Walking an antibody across a nucleotidyltransferase domain, one trial at a time

The target is a nucleotidyltransferase domain-containing protein from Sulfobacillus thermosulfidooxidans, possibly one domain of it: MDRSAILHDYIQKMVAVGHPEAIVVFGSEANHTANDESDFDFLVIEQNADPPRQRAIKYQMALRPRIIASDILVRTPEELQQAVAEGNPVMREILQKGRWVYGESSTFTTS
The starting binder is an antibody Fv, a heavy-chain and a light-chain variable domain: VH: QVQLVQSGAEVKKPGASVKLSCKASGYSFTKYQIHWVRQAPGQSLEWLGWIQPLINVTQYSQKFQDRVTITRDTSARTSYMELSSLRSGDTAVYFCAREQRPELFHVLAYWGKGTLVTVSS VL: DIQMTQSPDSLAVSLGERATINCKSSQSISDSFIDFSDLAWYQQKPGQPPKVLIYWESNRISGVPDRFSASGSGTDFTLTISSLQAADVAVYYCHQDYGNIGTFGQGTKVEIK

Backbone model:
Amino acid sequence: MDRSAILHDYIQKMVAVGHPEAIVVFGSEANHTANDESDFDFLVIEQNADPPRQRAIKYQMALRPRIIASDILVRTPEELQQAVAEGNPVMREILQKGRWVYGESSTFTTS
Amino acid sequence: QVQLVQSGAEVKKPGASVKLSCKASGYSFTKYQIHWVRQAPGQSLEWLGWIQPLINVTQYSQKFQDRVTITRDTSARTSYMELSSLRSGDTAVYFCAREQRPELFHVLAYWGKGTLVTVSS
Amino acid sequence: DIQMTQSPDSLAVSLGERATINCKSSQSISDSFIDFSDLAWYQQKPGQPPKVLIYWESNRISGVPDRFSASGSGTDFTLTISSLQAADVAVYYCHQDYGNIGTFGQGTKVEIK
């Protein structure tokens, strides 16, 4: 199983269905503790007026049929700015130690 | 084209603070981290920290975390670095730099010209 | 923070000869997310900001001449200039960004012998 190729495919699929400002990979994949049974953990940053529980549905549907189980959190920039300002330790760790993987397509292979 | 324009040279006394600016142009300011790096005369480069402007989240070097604060103003497309409790060893050129990409590169591809800060008694 | 140690501190090499610069990290910087180490090489000429040459161990930035190459993994890394030219006189730095916390080596000055 090529987990890196699947991860990048999932990122592309999520970008195709949403309008993310950024995507952050966190958890075991980002801290180098992942194994073949590990889930992917994504924080998707986007402007979104939907109730929080509904925001992830389009992303979850985009990844079907799923090869690797994936947890998807969706937050607005304003929600994350507030969480950082309040000292939320979980969001701070995700944002500081997570791998920021989307703002544009990969630049070393494009053009 | 990506440009990072830094504020002018500063002369400070020990114990003071300095706040430097780095104005960005030619790209979407919130999509890329800004890093701050310094170089004392004849010395190596020292990384101070980064800011991600979209969220206003920062990370600092362990050596400097008690004295450095990196901020931004998104409407002015400007990052600031403040260093407090200055000492003579803080005399250096202070660079801002933008990362190559948020995706797969963790390299500093675009650099300002630097700002000389001189700390003298 | 991860410490980066370069050797030698300075190096004099005749034109057309090989220059070799070593860099050692205080712990492994292998990054399974990218399948490389989080290691880059920078060139700095007097009065200029640094310029990135190579990222992720051995990947050359577009426009960097083929005479620059790099290798290594884990904790031990090497920058090689296969045939030194006058334009290559500079200070070279390795830099790691493992875990989003960066550090630079102390630098290696390369001069013409």

Residues were numbered sequentially along each chain. Structures and binding effects alike were computed, never measured. Each trial altered the parent sequence, meaning the best design so far by prediction, and a variant replaced the parent only if it was predicted to bind better.

The starting antibody was modelled across a mixed surface. Its heavy-chain CDR-H2 loop met target helix residues P77, L80, L95 and Q96, with target strand residues I45 and W100 close by. Its CDR-H3 loop reached target V101 and F108. On the light chain, D31 and D38 formed salt bridges with target R99, F33 sat among target L7, V25 and V101, and N100 hydrogen-bonded to the target backbone at Q96 and G98.

The first trial made the heavy-chain mutation I55V, in CDR-H2. Given I55V, the model expected binding to be greatly improved, and V55 entered the parent sequence. I55 had packed against target I45, P77 and L80; V55 met L80, L95 and W100, while neighboring heavy-chain L54 picked up I45. Valine is as greasy as isoleucine but slightly smaller, which may have let the loop settle better on this hydrophobic patch.

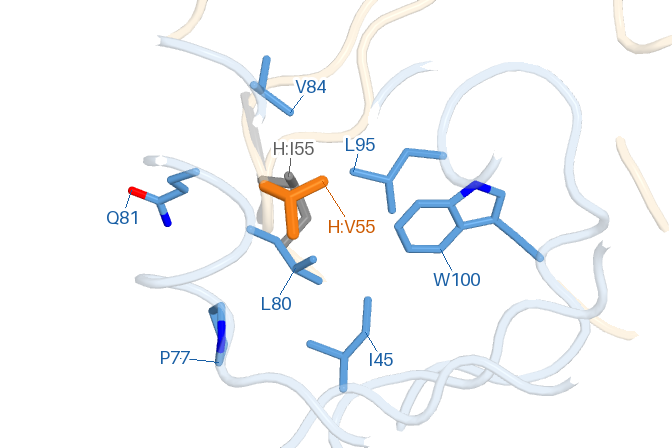
Heavy-chain I55V, with the old side chain in gray, the new one in orange and target residues, including I45, L80, L95 and W100, in blue. The close-ups each come from a single predicted structure, whose polar contacts are dashed; the text counts only contacts that most of the models share.

The next trial changed the binder at another CDR-H2 position, with the heavy-chain mutation W50L. The predicted outcome for binding was a large decline, so W50 stayed. In the parent, W50 lay against target Q96. L50 made no lasting contact with the target, the modelled pose shifted, and heavy-chain K31 and F105 lost their contacts with target E104 and V101. Leucine is smaller and has no aromatic ring, so it probably could not cover the same surface.

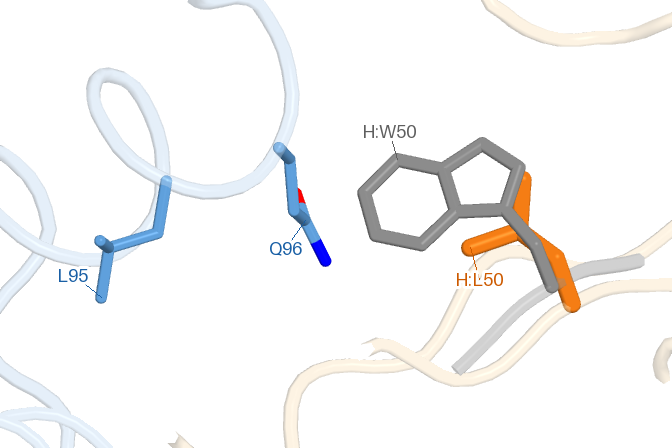
Heavy-chain W50L beside target L95 and Q96.

Four mutations then came together: L54A, V55I and V57F in heavy-chain CDR-H2, and D31H in light-chain CDR-L1. The binding verdict was much worse by prediction, and the parent sequence was kept. There, L54 packed against target I45 and P77, V55 against L80, L95 and W100, and V57 against L95, while light-chain D31 paired with target R99. The variant could not be placed reliably, so its own contacts are unknown. Losing the negative charge opposite R99 may have hurt, but the four effects cannot be separated.

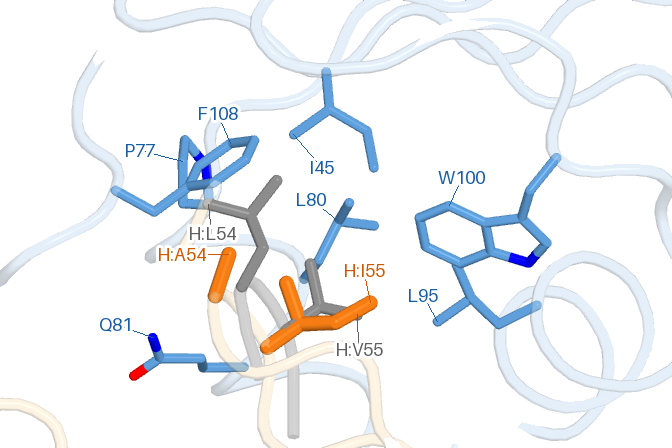
Heavy-chain V55I and L54A near target I45, P77, L80, L95 and W100.

Another group of four followed: heavy-chain Q52D, V55W and P102R, with light-chain N100K. Given these mutations, the model expected greatly diminished binding, and none was carried forward. Parent Q52 rested on target W100, V55 on the greasy patch beside it, and P102 only grazed the target. Light-chain N100 used its side chain to hydrogen-bond to the backbone of target Q96, K97 and G98. Tryptophan is far bulkier than valine and may have been too large for position 55, though any of the four could be to blame.

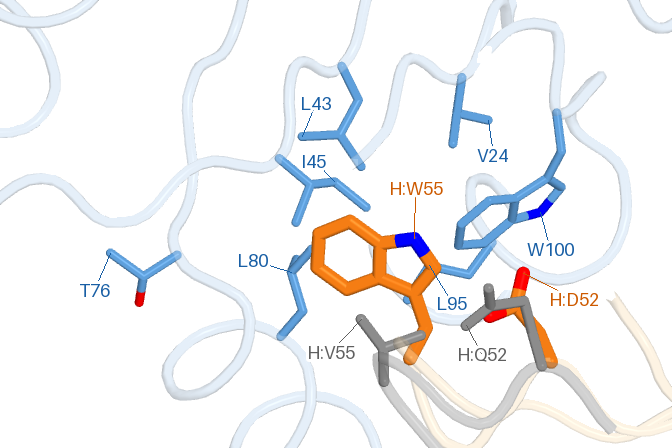
Heavy-chain V55W and Q52D, laid onto the parent's pose, near target I45, L80, L95 and W100.

The following trial made one change to the binder, the heavy-chain mutation L54Y. The outcome for binding was predicted to be a large decline, and L54 was retained. Leucine's side chain packed against target I45 and P77, while the residue's backbone hydrogen-bonded to target Q81. No trustworthy placement emerged for Y54. Tyrosine is larger and carries a polar hydroxyl, so it was probably a poor match for a spot that had held a compact, greasy side chain.

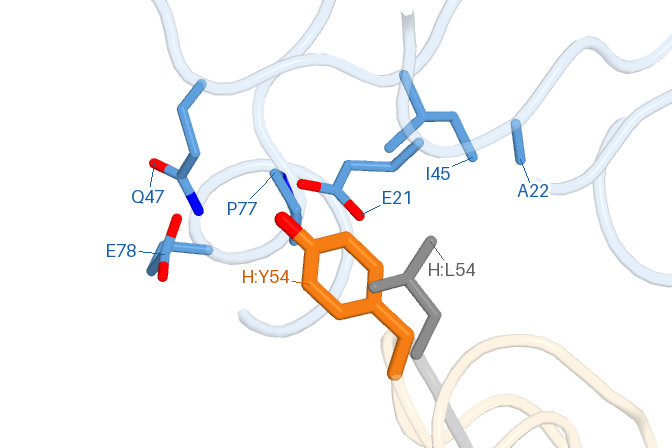
Heavy-chain L54Y, laid onto the parent's pose, near target E21, I45 and P77.

Next came the heavy-chain mutation G26E, in CDR-H1. The predicted binding verdict was steady, with no meaningful difference, and the parent sequence was left as it was. Neither G26 nor E26 kept a lasting contact with the target. Even a change from no side chain to a charged one probably matters little where the target is not engaged.

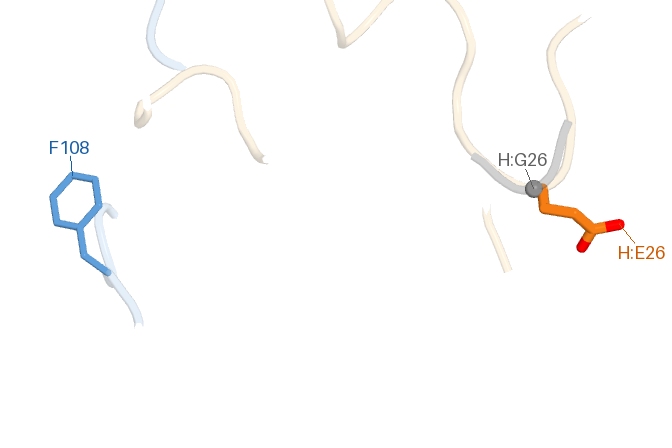
Heavy-chain G26E, with target F108 the only target residue drawn.

In CDR-L3, the light-chain mutation Y98W was tried alone. Given Y98W, the model expected binding to be greatly diminished, and Y98 stayed. Tyrosine had packed against target H32; the tryptophan variant had no dependable pose. Both side chains are aromatic, so the loss of aromaticity is not the answer. Tryptophan's extra bulk may be, but the contacts do not settle it.

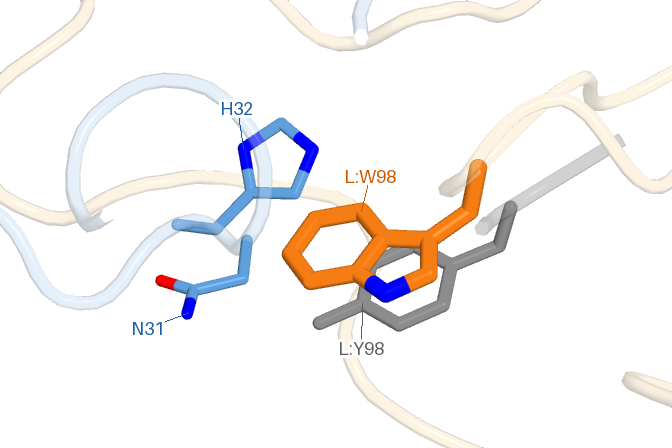
Light-chain Y98W near target N31 and H32.

Two residues along the same loop, the binder received the light-chain mutation N100D. The outcome was a large predicted decline, and N100 was kept. Its side chain had hydrogen-bonded to the backbone of target Q96, K97 and G98. Aspartate is almost the same size but negatively charged, which suggests that this spot favors asparagine's neutral amide. The model gave no reliable position for D100.

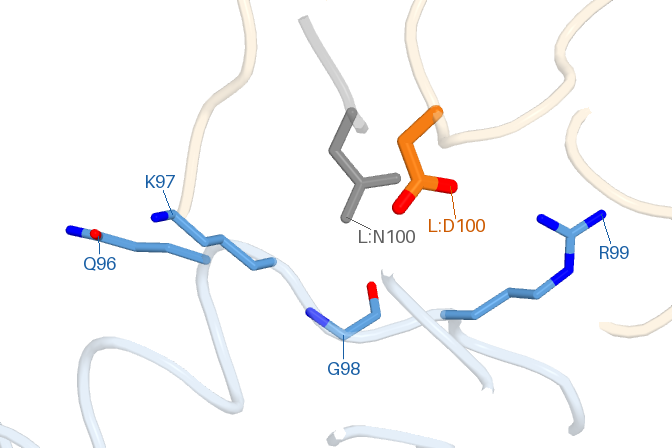
Light-chain N100D near target Q96, K97, G98 and R99.

The next trial combined heavy-chain Y27R and S28T, in CDR-H1, with light-chain Y98F and N100V, in CDR-L3. The binding verdict was again much worse by prediction, and the parent sequence did not change. The two heavy-chain positions had made no lasting target contact. On the light chain, Y98 had touched target H32 and N100 had held the target backbone from Q96 to G98. Valine's side chain cannot form hydrogen bonds, a plausible part of the loss, although the mutations were not tested separately here.

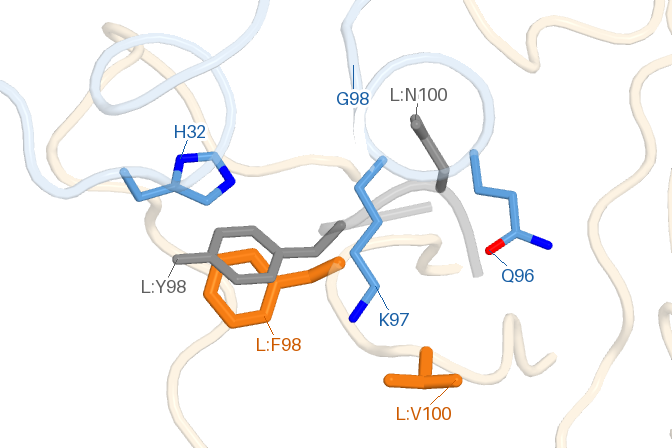
Light-chain N100V and Y98F, laid onto the parent's pose, near target H32, Q96, K97 and G98.

Attention then moved to CDR-H3, with the heavy-chain mutation L104F. Given L104F, the model expected improved binding, and F104 joined V55 in the parent sequence. L104 had made no steady contact, whereas F104 packed against target H8, I11 and V101. The pose shifted, and neighboring heavy-chain F105 gave up its own contact with V101. The larger aromatic ring probably reached a greasy surface that leucine had left uncovered.

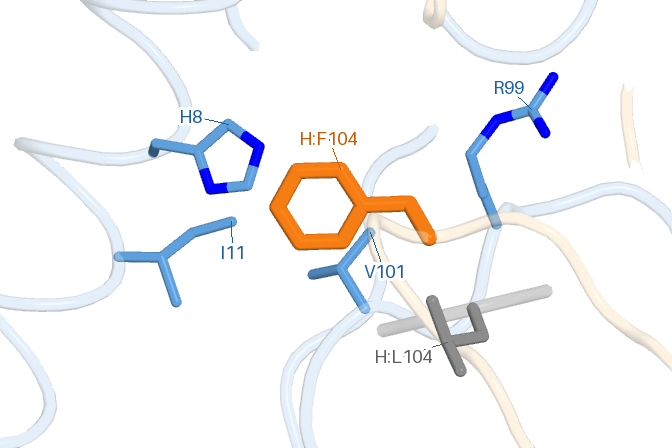
Heavy-chain L104F near target H8, I11, R99 and V101, with the old binder laid onto the new pose.

The binder was next given four mutations: heavy-chain L54I and F104Y, with light-chain Y98R and N100Y. The predicted outcome was a large decline, so all four were dropped. In the parent, L54 now packed against target E21 as well as I45 and P77, F104 filled its place by H8, I11 and V101, Y98 touched H32, and N100 held the target backbone. The variant's pose was too uncertain to read. Tyrosine would have brought a polar hydroxyl to F104's largely greasy surroundings, but the blame cannot be assigned.

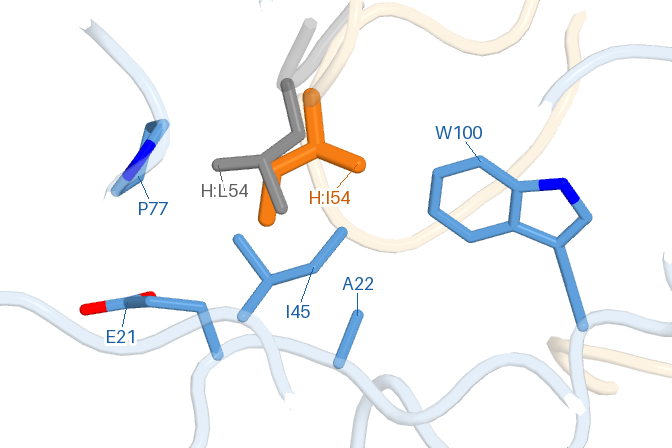
Heavy-chain L54I, laid onto the parent's pose, near target E21, I45, P77 and W100.

A further set joined heavy-chain Q52M to three light-chain CDR-L1 mutations, S30L, F33Y and S37N. The predicted binding verdict was improved, and all four entered the parent sequence. M52 kept Q52's contact with target W100. Light-chain F33 had packed against target L7, V25, R99 and V101; Y33 packed against V25, F26 and G27, and its side chain hydrogen-bonded to the backbone of G27. L30 and N37 made no steady contact. Elsewhere, heavy-chain K31, V57 and F104 gained contacts with target E21, V84 and L7, while light-chain D31 and Y98 lost H32. Tyrosine's added hydroxyl may have helped, but no single mutation can claim the gain.

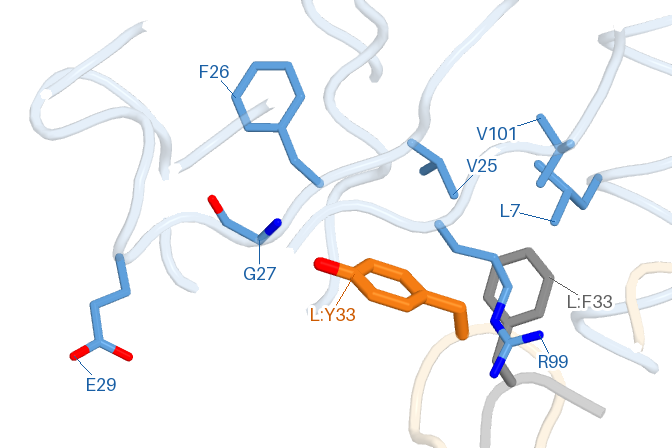
Light-chain F33Y near target L7, V25, F26, G27, R99 and V101.

Back in CDR-H3, the heavy-chain mutation H106M was made alone. Given H106M, the model expected greatly diminished binding, and H106 remained. Histidine had packed against target W100 and hydrogen-bonded through its side chain to that residue's backbone. M106 made no steady contact, and the pose shifted: heavy-chain Y32, Q100 and R101 lost contacts with target E104, F108 and W100, while a few weaker-looking replacements formed elsewhere. Methionine is greasy and poorly suited to hydrogen bonding, so it probably could not do histidine's polar work.

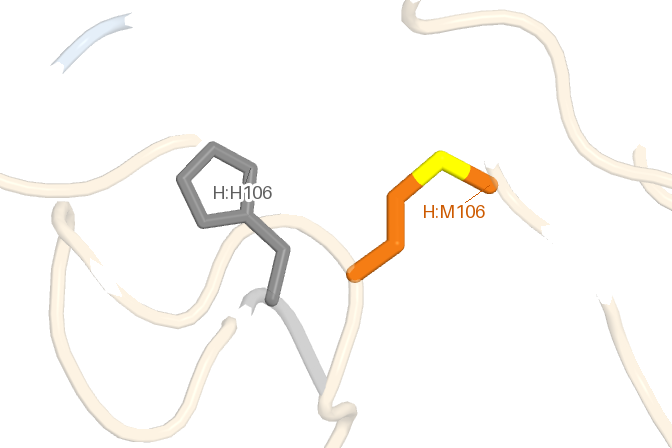
Heavy-chain H106M, with the old binder laid onto the new pose and no target residue close enough to be drawn.

The binder then took heavy-chain K31R, Y32R and M52L together with light-chain D38F. The outcome for binding was a large predicted decline, and the parent sequence stood. In it, K31 formed a salt bridge with target E21, Y32 packed against E104 and hydrogen-bonded to the backbone of S105, M52 lay on W100, and light-chain D38 paired with R99. The variant had no dependable pose. D38F removed a negative charge facing a positive one, a likely cost, though not one isolated from the other three.

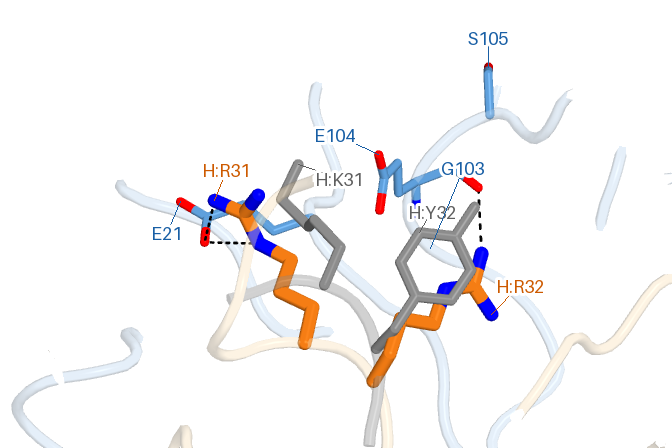
Heavy-chain K31R and Y32R near target E21, G103, E104 and S105.

That parent sequence was the best design overall, predicted to bind far better than the start. It carried heavy-chain Q52M, I55V and L104F with light-chain S30L, F33Y and S37N: VH: QVQLVQSGAEVKKPGASVKLSCKASGYSFTKYQIHWVRQAPGQSLEWLGWIMPLVNVTQYSQKFQDRVTITRDTSARTSYMELSSLRSGDTAVYFCAREQRPEFFHVLAYWGKGTLVTVSS VL: DIQMTQSPDSLAVSLGERATINCKSSQSILDSYIDFNDLAWYQQKPGQPPKVLIYWESNRISGVPDRFSASGSGTDFTLTISSLQAADVAVYYCHQDYGNIGTFGQGTKVEIK

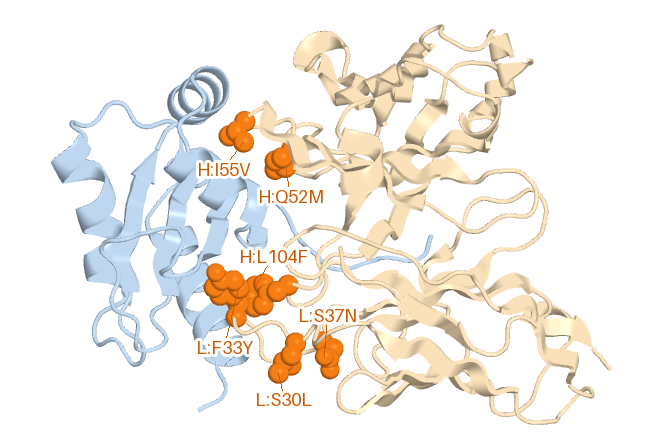
The whole final complex, with the target in pale blue, the binder in pale orange and the side chains that differ from the start as orange spheres.

What this target wants, as far as the predictions go, is a binder that matches its greasy patches with side chains of the right size and meets its polar edges precisely. In heavy-chain CDR-H2, they favor W50 over leucine against target Q96, L54 over tyrosine against I45 and P77, and V55 over isoleucine beside L80, L95 and W100. Position 52 accepted glutamine or methionine on W100. In CDR-H3, they favor phenylalanine over leucine at 104, near L7, H8, I11 and V101, and histidine over methionine at 106, against W100.

On the light chain, N100 should keep its neutral amide for the target backbone around Q96 and G98: aspartate alone was predicted to be much worse, and lysine, valine and tyrosine appeared only in groups that fared badly. Y98 is best left alone, since tryptophan was unfavorable even though the tyrosine's contact with H32 was later lost. Tyrosine at 33 and acids at 31 and 38, facing R99, also look sensible, but the evidence comes from combined mutations. The predictions advise against oversized side chains at heavy-chain 54, and probably 55, and against disturbing the polar contacts. Heavy-chain position 26, away from the contacts, appears to tolerate change without offering any gain.